# Design review: a nanobody against a Rhizobiaceae calcium-binding protein

The nanobody covered a surface built mostly of β-strands on a calcium-binding protein from Rhizobiaceae, where exposed hydrophobic side chains lay among arginines, aspartates and a lysine.

Target sequence: MANINGNNKANTLRGTSGHDDIEGRGGDDRLFGRGGNDDLEGGDGNDVLDGGGGRNDLEGGLGNDVFIFRKGKTDIDDFGRGNDTVKIDRDLGVDNFRELMALAKSVDGGEDVLIDFGRHELRFEDTKLSDLKASDFDFI

Starting nanobody: QVQLQESGGGLVQAGGSLRLSCAASGSILSDDVMGWYRQAPGKQREFVAISYDGVLVEAGSVKGRFTISRDNAKNTVYLQMNSLEPEDTAVYYCNVYKDDVEYWGQGTQVTVSA

Modelled complex:
């Protein structure tokens, strides 16, 4: 378990296999949670956030952030605060936005979107289904 | 110890293209981070593109115009820069993150004239 803080410059911050709390602060940062259940906060700037495996909470912060989702269970707390993008691993069984949205449902009284891949889950907090657009997603 | 050699910079007219290359010495694994940053005079160094573990990410400001690619057998990362604009003028730095160490190239100048 680690508490890892960047500064106002571009930082690469890599967690452990444990539960990590990673904060990029300012600058264009690259945050890697790796294994475990991690909290990643990009801060200001255009950040790349990859929680890795496990259950992760990601907050992009200000700027145009990129979230990487390949496995595990991830909550994105502030998608759309800026021009954010999610890169979805095609090994999850989806190749395009239409297929992705076929797995999506409105949950928590309509406040959130859950995309259910079975063993893997991607949740957008405080987000309506209509807020998600094809341009928000790249399939890798 | 990793040493980086960038090449491919130069002067180009707006709308033109350049391809940057960066070769790394030493043992670079596919999950080591390789990528590109740039810095214009008086500005902070900004993210352009990264590659790690099969993931390729370009910054939003260059998405659709710049493409990162990587040849792991050659320890080399590339940046294909299309539809260049004067605002892309900067020194472009190759970057490797390996074993908790950041390595930076000397940089290559890209100048885009109107």
């Amino acid at each position: 378990m680690a508490n890892i803080n960047g500064n106002n410059k571009a930082n690469t911050l890599r967690g452990t296999s444990g539960h990590d709390d990673i904060e990029g602060r300012g600058g264009d940062d690259r945050l890697f949670g790796r294994g475990g259940n991690d909290d990643l906060e990009g801060g200001d700037g255009n950040d790349v956030l990859d929680g890795g495996g496990g259950r992760n909470d990601l907050e992009g912060g200000l700027g145009n952030d990129v979230f990487i989702f390949r496995k595990g269970k991830t909550d994105i707390d502030d998608f759309g605060r800026g021009n954010d993008t999610v890169k979805i691993d095609r090994d999850l069984g989806v190749d395009n936005f239409r297929e992705l949205m076929a797995l999506a449902k409105s949950v928590d009284g309509g406040e959130d979107v859950l995309i259910d891949f079975g063993r893997h889950e991607l949740r957008f907090e405080d987000t309506k289904l209509s807020d998600l657009k094809a341009s928000d997603f790249d399939f890798i | 110890q990793v040493q980086l050699q960038e090449s491919g910079g130069g002067l180009v007219q707006a709308g033109g293209s350049l391809r940057l290359s960066c070769a790394a010495s030493g043992s670079i694994l596919s999950d080591d981070v390789m990528g590109w940053y740039r810095q214009a005079p008086g500005k902070q160094r900004e993210f352009v593109a990264i590659s790690y573990d099969g993931v390729l990410v370009e910054a939003g400001s260059v998405k659709g115009r710049f493409t990162i690619s990587r040849d792991n057998a050659k320890n080399t990362v590339y940046l294909q820069m299309n539809s260049l604009e004067p605002e892309d003028t900067a020194v472009y730095y190759c970057n490797v993150y390996k074993d908790d160490v950041e390595y930076w190239g000397q940089g290559t100048q890209v100048t885009v004239s109107a």

All structures were predicted, and every effect came from comparing modelled interfaces rather than from measurement. Numbering runs sequentially along each chain and follows no antibody scheme.

At the start, the binder's CDR2 lay across target V48, V66 and I68, while CDR1 met F32 and CDR3 reached T12 and R14. Target R30 was surrounded by binder Y37, I50, N95 and E102.

## Mutant 1: I50Y

I50, in CDR2, rested against target R30 and V48. In the prediction, I50Y hurt binding severely. No reliable pose emerged, and the aromatic ring was probably too large for this site.

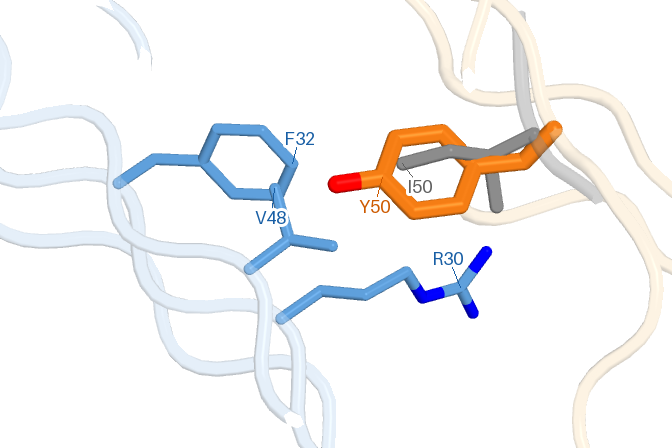
I50Y with target R30, F32 and V48, showing the old side chain in gray, the new one in orange and target residues in blue. Throughout, dashed lines are the polar contacts of just the one model drawn; the text counts only contacts that most of the models share.

## Mutant 2: V33Q

V33, in CDR1, touched target F32. The V33Q variant was expected to bind far less avidly than the current lead. It could not be placed with confidence, perhaps because a long polar side chain replaced a compact hydrophobic partner for the ring.

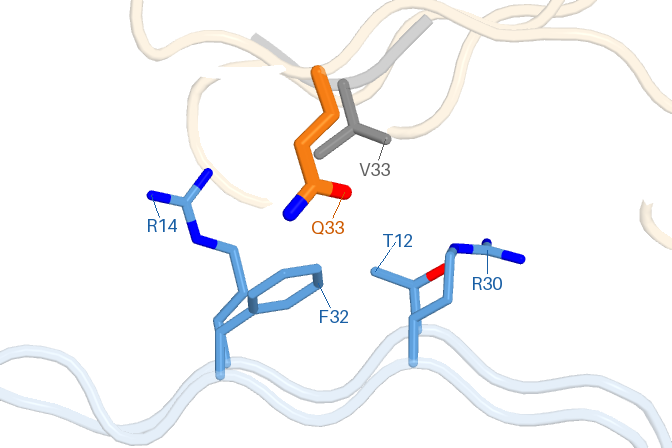
V33Q with target T12, R14, R30 and F32.

## Mutant 3: V33F, I50W and V55D

V33 contacted target F32, I50 met R30 and V48, and V55 in CDR2 lay against I68 and R70. Next to the current lead, this variant was predicted to bind far worse. Its pose was uncertain. Two bulky rings or a charge beside target I68 could have been responsible, but their effects were not separated.

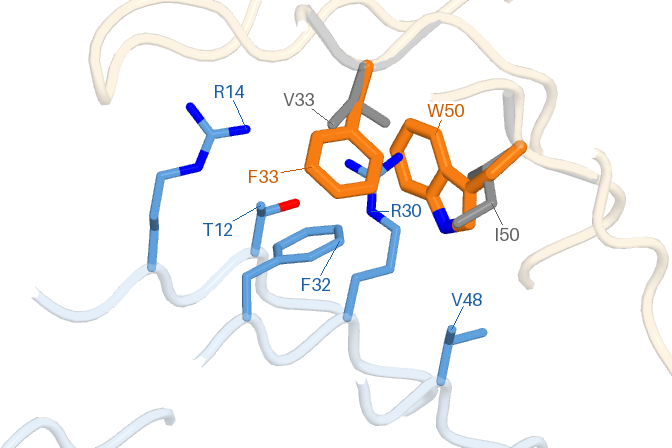
V33F and I50W laid onto the earlier design's pose, with target T12, R14, R30, F32 and V48.

## Mutant 4: V57F

V57, in CDR2, sat against target V66 and K87. Predicted affinity for V57F fell sharply. No dependable complex formed, and since the side chain remained hydrophobic, size was the likely problem.

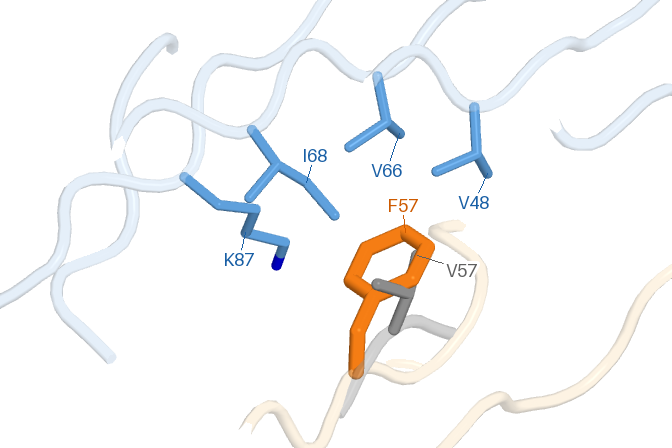
V57F with target V48, V66, I68 and K87.

## Mutant 5: V33A, N95W and Y97F

V33 touched target F32; in CDR3, N95 hydrogen-bonded to target R30 and Y97 covered T12 and R14. The variant behaved as a badly compromised binder in the model. Its contacts were unresolved. Replacing a partner of R30 with tryptophan was one plausible cause among the three changes.

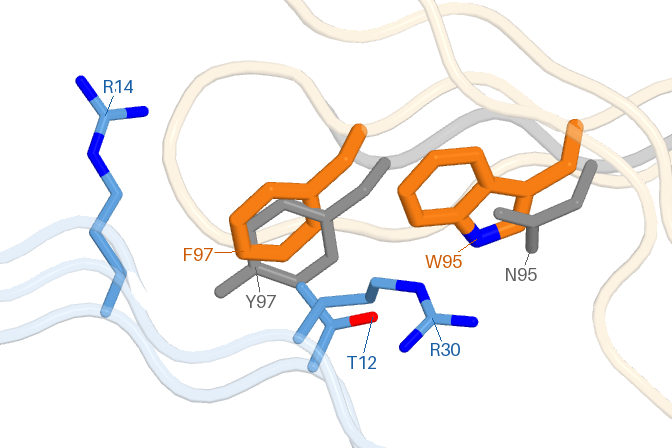
Y97F and N95W with target T12, R14 and R30.

## Mutant 6: V33D

This substitution put a carboxylate where V33 met target F32. Modelled binding suffered greatly. No convincing pose remained, suggesting, as with glutamine, that the site needed a nonpolar side chain despite the target arginines nearby.

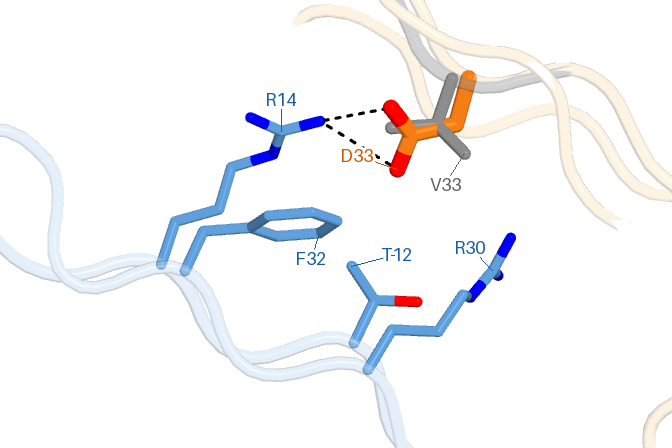
V33D with target T12, R14, R30 and F32.

## Mutant 7: Y52I, D53S and E102D

In CDR2, Y52 touched target F32 and hydrogen-bonded to target D50, while D53 formed a salt bridge and a backbone hydrogen bond with R70. E102, in CDR3, bonded to target T12 and R30. The variant was expected to bind much less avidly than the current lead. It found no reliable pose, possibly because several polar contacts were disturbed together.

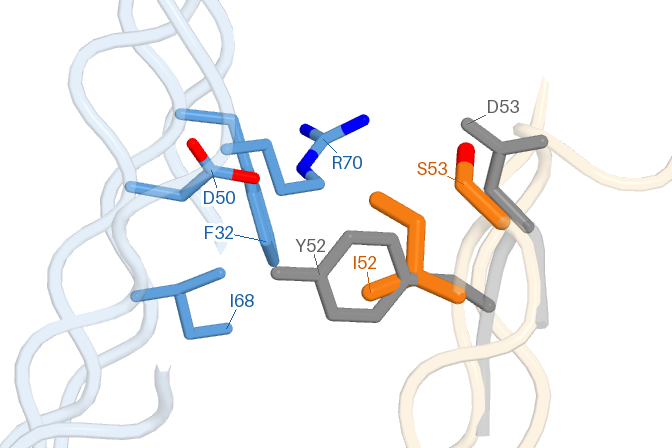
Y52I and D53S with target F32, D50, I68 and R70.

## Mutant 8: D31S

D31, in CDR1, only grazed target R14. Beside the current lead, D31S was predicted to bind about equally well, and it was not kept. Serine made the same marginal contact, so the charge probably contributed little.

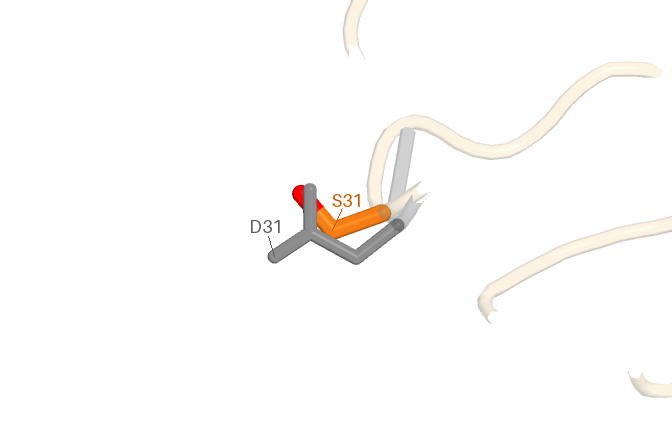
D31S, with no target residue close enough to draw.

## Mutant 9: L29S, V33I and V55I

L29, in CDR1, had no persistent contact; V33 met target F32, and V55 met I68 and R70. Predicted affinity stayed about the same, leaving the starting design as the current lead. I33 retained target F32 and I55 additionally reached I140, but binder D53 lost its backbone hydrogen bond to R70. Both isoleucines appeared tolerated, and gains may have offset losses.

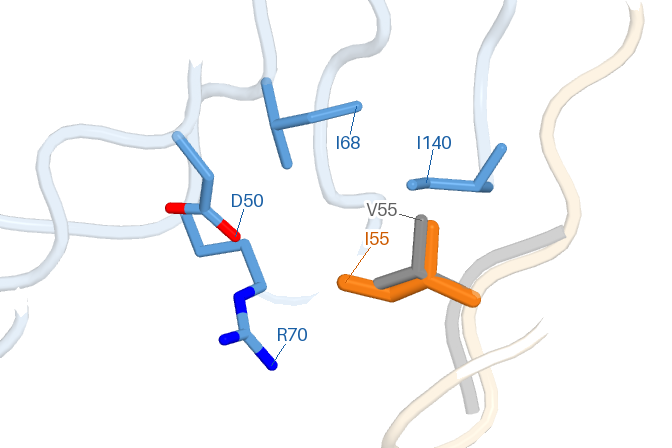
V55I with target D50, I68, R70 and I140.

## Mutant 10: I50T

Threonine replaced the isoleucine lying against target R30 and V48. I50T behaved as an improved binder in the model and became the current lead. T50 gave up V48 but stayed against R30 and added a hydrogen bond to it. A small β-branched side chain with a hydroxyl apparently suited the arginine better than hydrocarbon alone.

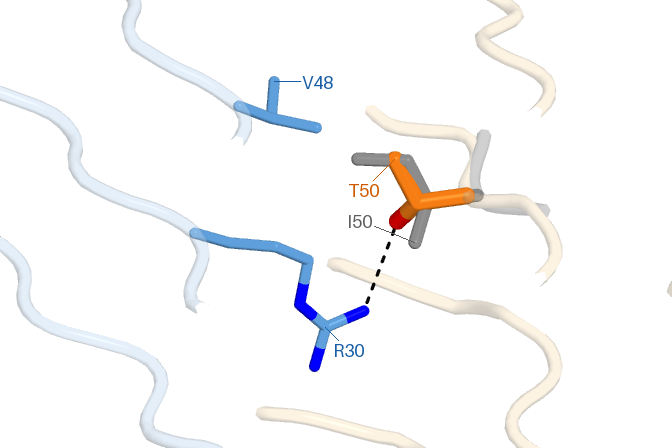
I50T with target R30 and V48.

## Mutant 11: Y97T

Y97 lay across target T12 and R14. Y97T hurt predicted binding and was dropped. T97 reached only T12; binder D31 also lost a backbone hydrogen bond to R14 present in the current lead, and E102 lost its salt bridge to target R30. Threonine was probably too short to replace the ring.

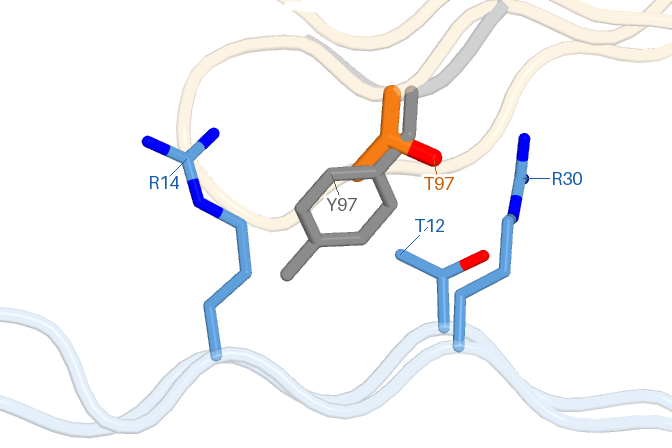
Y97T with target T12, R14 and R30.

## Mutant 12: Y97F

This substitution removed the hydroxyl from the ring covering target T12 and R14. The variant was expected to bind more avidly than the current lead, and Y97F was carried forward with I50T. F97 kept both contacts, although the backbone bond from binder D31 to R14 disappeared. The ring seemed to be what mattered, but the contacts did not explain the gain.

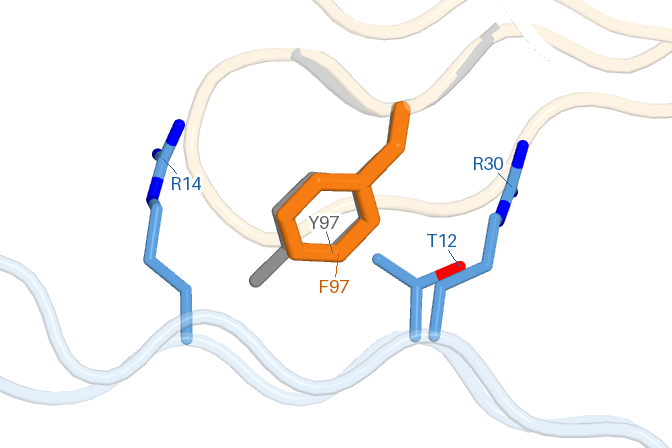
Y97F with target T12, R14 and R30.

## Mutant 13: T50D, Y52V and F97Q

T50 bonded to target R30, Y52 engaged target F32 and D50, and F97 covered T12 and R14. Compared with the current lead, the variant bound far worse in the prediction. Its placement was unreliable. Losing two aromatic rings may have outweighed any attraction between the new aspartate and R30.

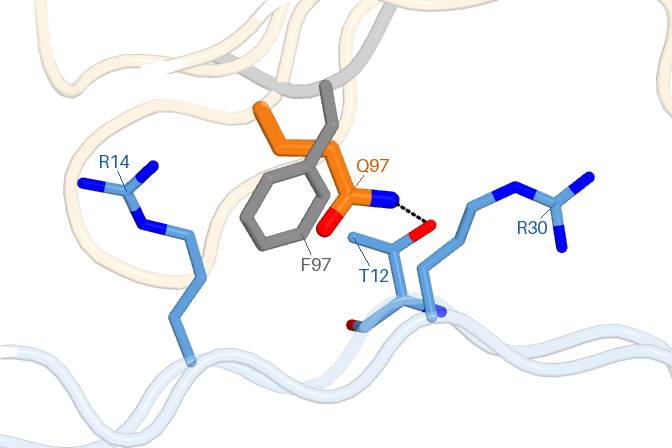
F97Q with target T12, R14 and R30.

## Mutant 14: T50N

T50 both touched and hydrogen-bonded to target R30. Predicted affinity for T50N dropped steeply. With no trustworthy pose, the reason was uncertain, but polarity alone seemed insufficient: asparagine lacks the β-branched shape shared by threonine and isoleucine.

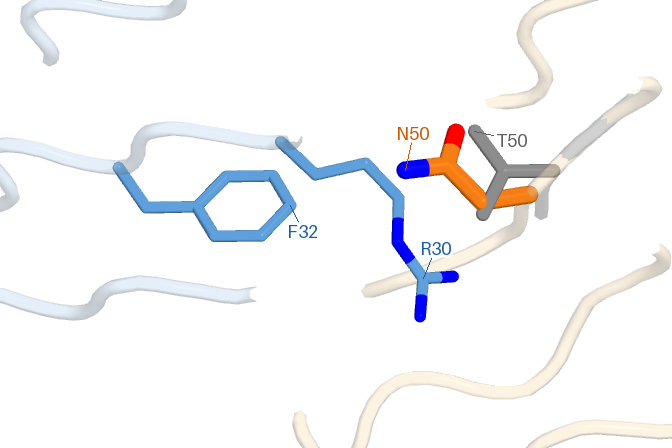
T50N with target R30 and F32.

## Mutant 15: D31Y

In the current lead, D31 made no lasting contact with the target. D31Y behaved as a roughly equivalent binder in the model and was not adopted. Tyrosine found no partner either, consistent with a position at the edge of the interface.

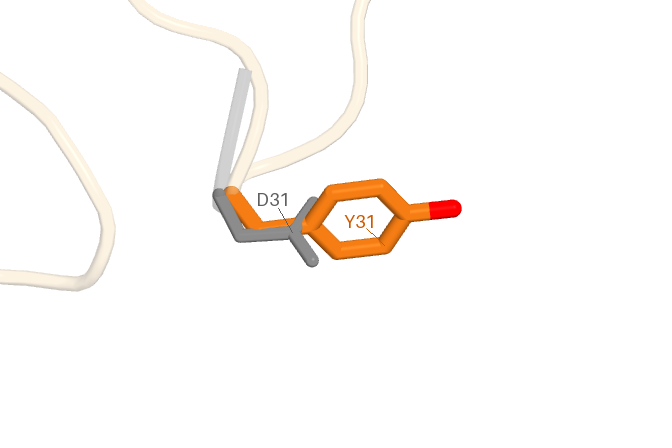
D31Y, with no target residue near enough to show.

## Mutant 16: L29F

L29 had no consistent partner on the target. L29F neither clearly helped nor hurt computed binding, so the current lead stood. F29 also stayed unengaged, which probably explained the indifference.

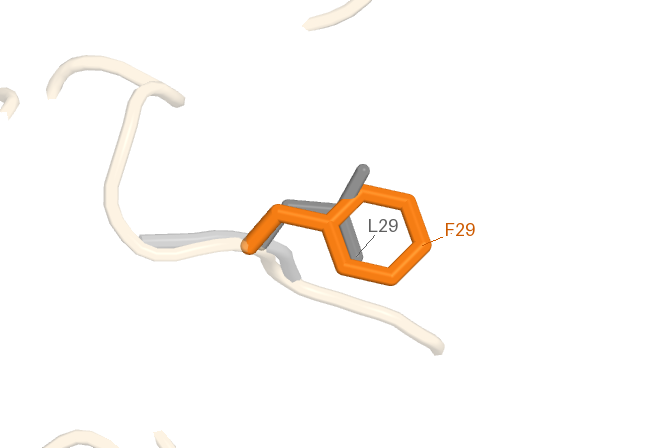
L29F, with no target residue within drawing range.

## Mutant 17: M34V, V55I and E102D

M34, in CDR1, brushed target R30, and V55 touched I68 and R70. E102 formed a salt bridge with target R30 and hydrogen bonds to the side chain and backbone of T12. The variant was expected to bind more avidly than the current lead, and all three substitutions were kept.

V34 still only brushed R30, I55 added target I140, and D102 kept its bonds except the one to the T12 backbone. Elsewhere, binder V57 gained target V48, Y37 lost its packing against R30, Q44 lost a hydrogen bond to the target N8 backbone, and D53 lost its backbone bond to R70. Broader hydrophobic contact may have helped, but no substitution was isolated, and V55I had also appeared in the neutral mutant 9.

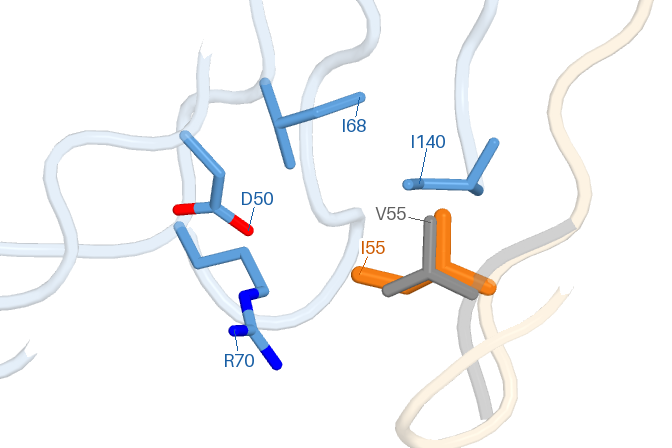
V55I with target D50, I68, R70 and I140.

## The final design

The best design was mutant 17, carrying M34V, I50T, V55I, Y97F and E102D. It had a confidently modelled interface and was predicted to bind far better than the start.

Final sequence: QVQLQESGGGLVQAGGSLRLSCAASGSILSDDVVGWYRQAPGKQREFVATSYDGILVEAGSVKGRFTISRDNAKNTVYLQMNSLEPEDTAVYYCNVFKDDVDYWGQGTQVTVSA

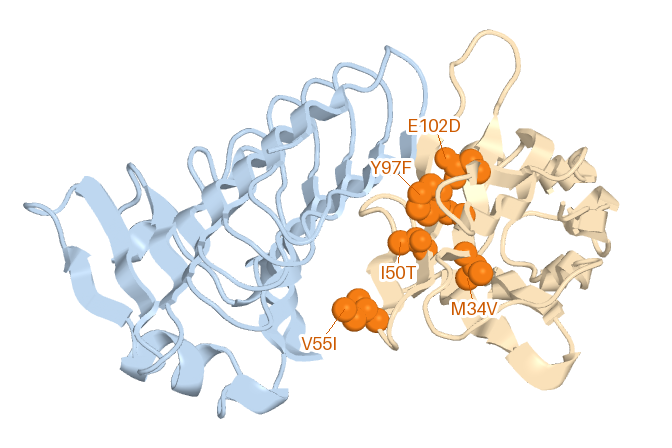
The final complex, with the target in pale blue, the binder in pale orange and side chains that differ from the start as orange spheres.

## What this target wants from a binder

The predictions favored polar partners around target R30: binder Y37, N95, an acid at 102 and a small, β-branched threonine at 50. Across target T12 and R14 they favored a ring at 97, with phenylalanine preferred to tyrosine.

The hydrophobic patches were best served by compact aliphatic residues: valine or isoleucine at 33 against target F32, the same at 55 against I68, and valine at 57 against V66. Binder F47 and Y52 supplied aromatic contacts with target V48 and F32. In the final design, binder D53, K63 and D100 formed salt bridges with target R70, D138 and R14, although none of these five binder residues was tested alone.

The predictions argued against aromatic bulk at 50 or 57, asparagine at 50, glutamine or aspartate at 33, and removal of the ring at 97. The substitutions tried at binder positions 29 and 31 offered no predicted gain.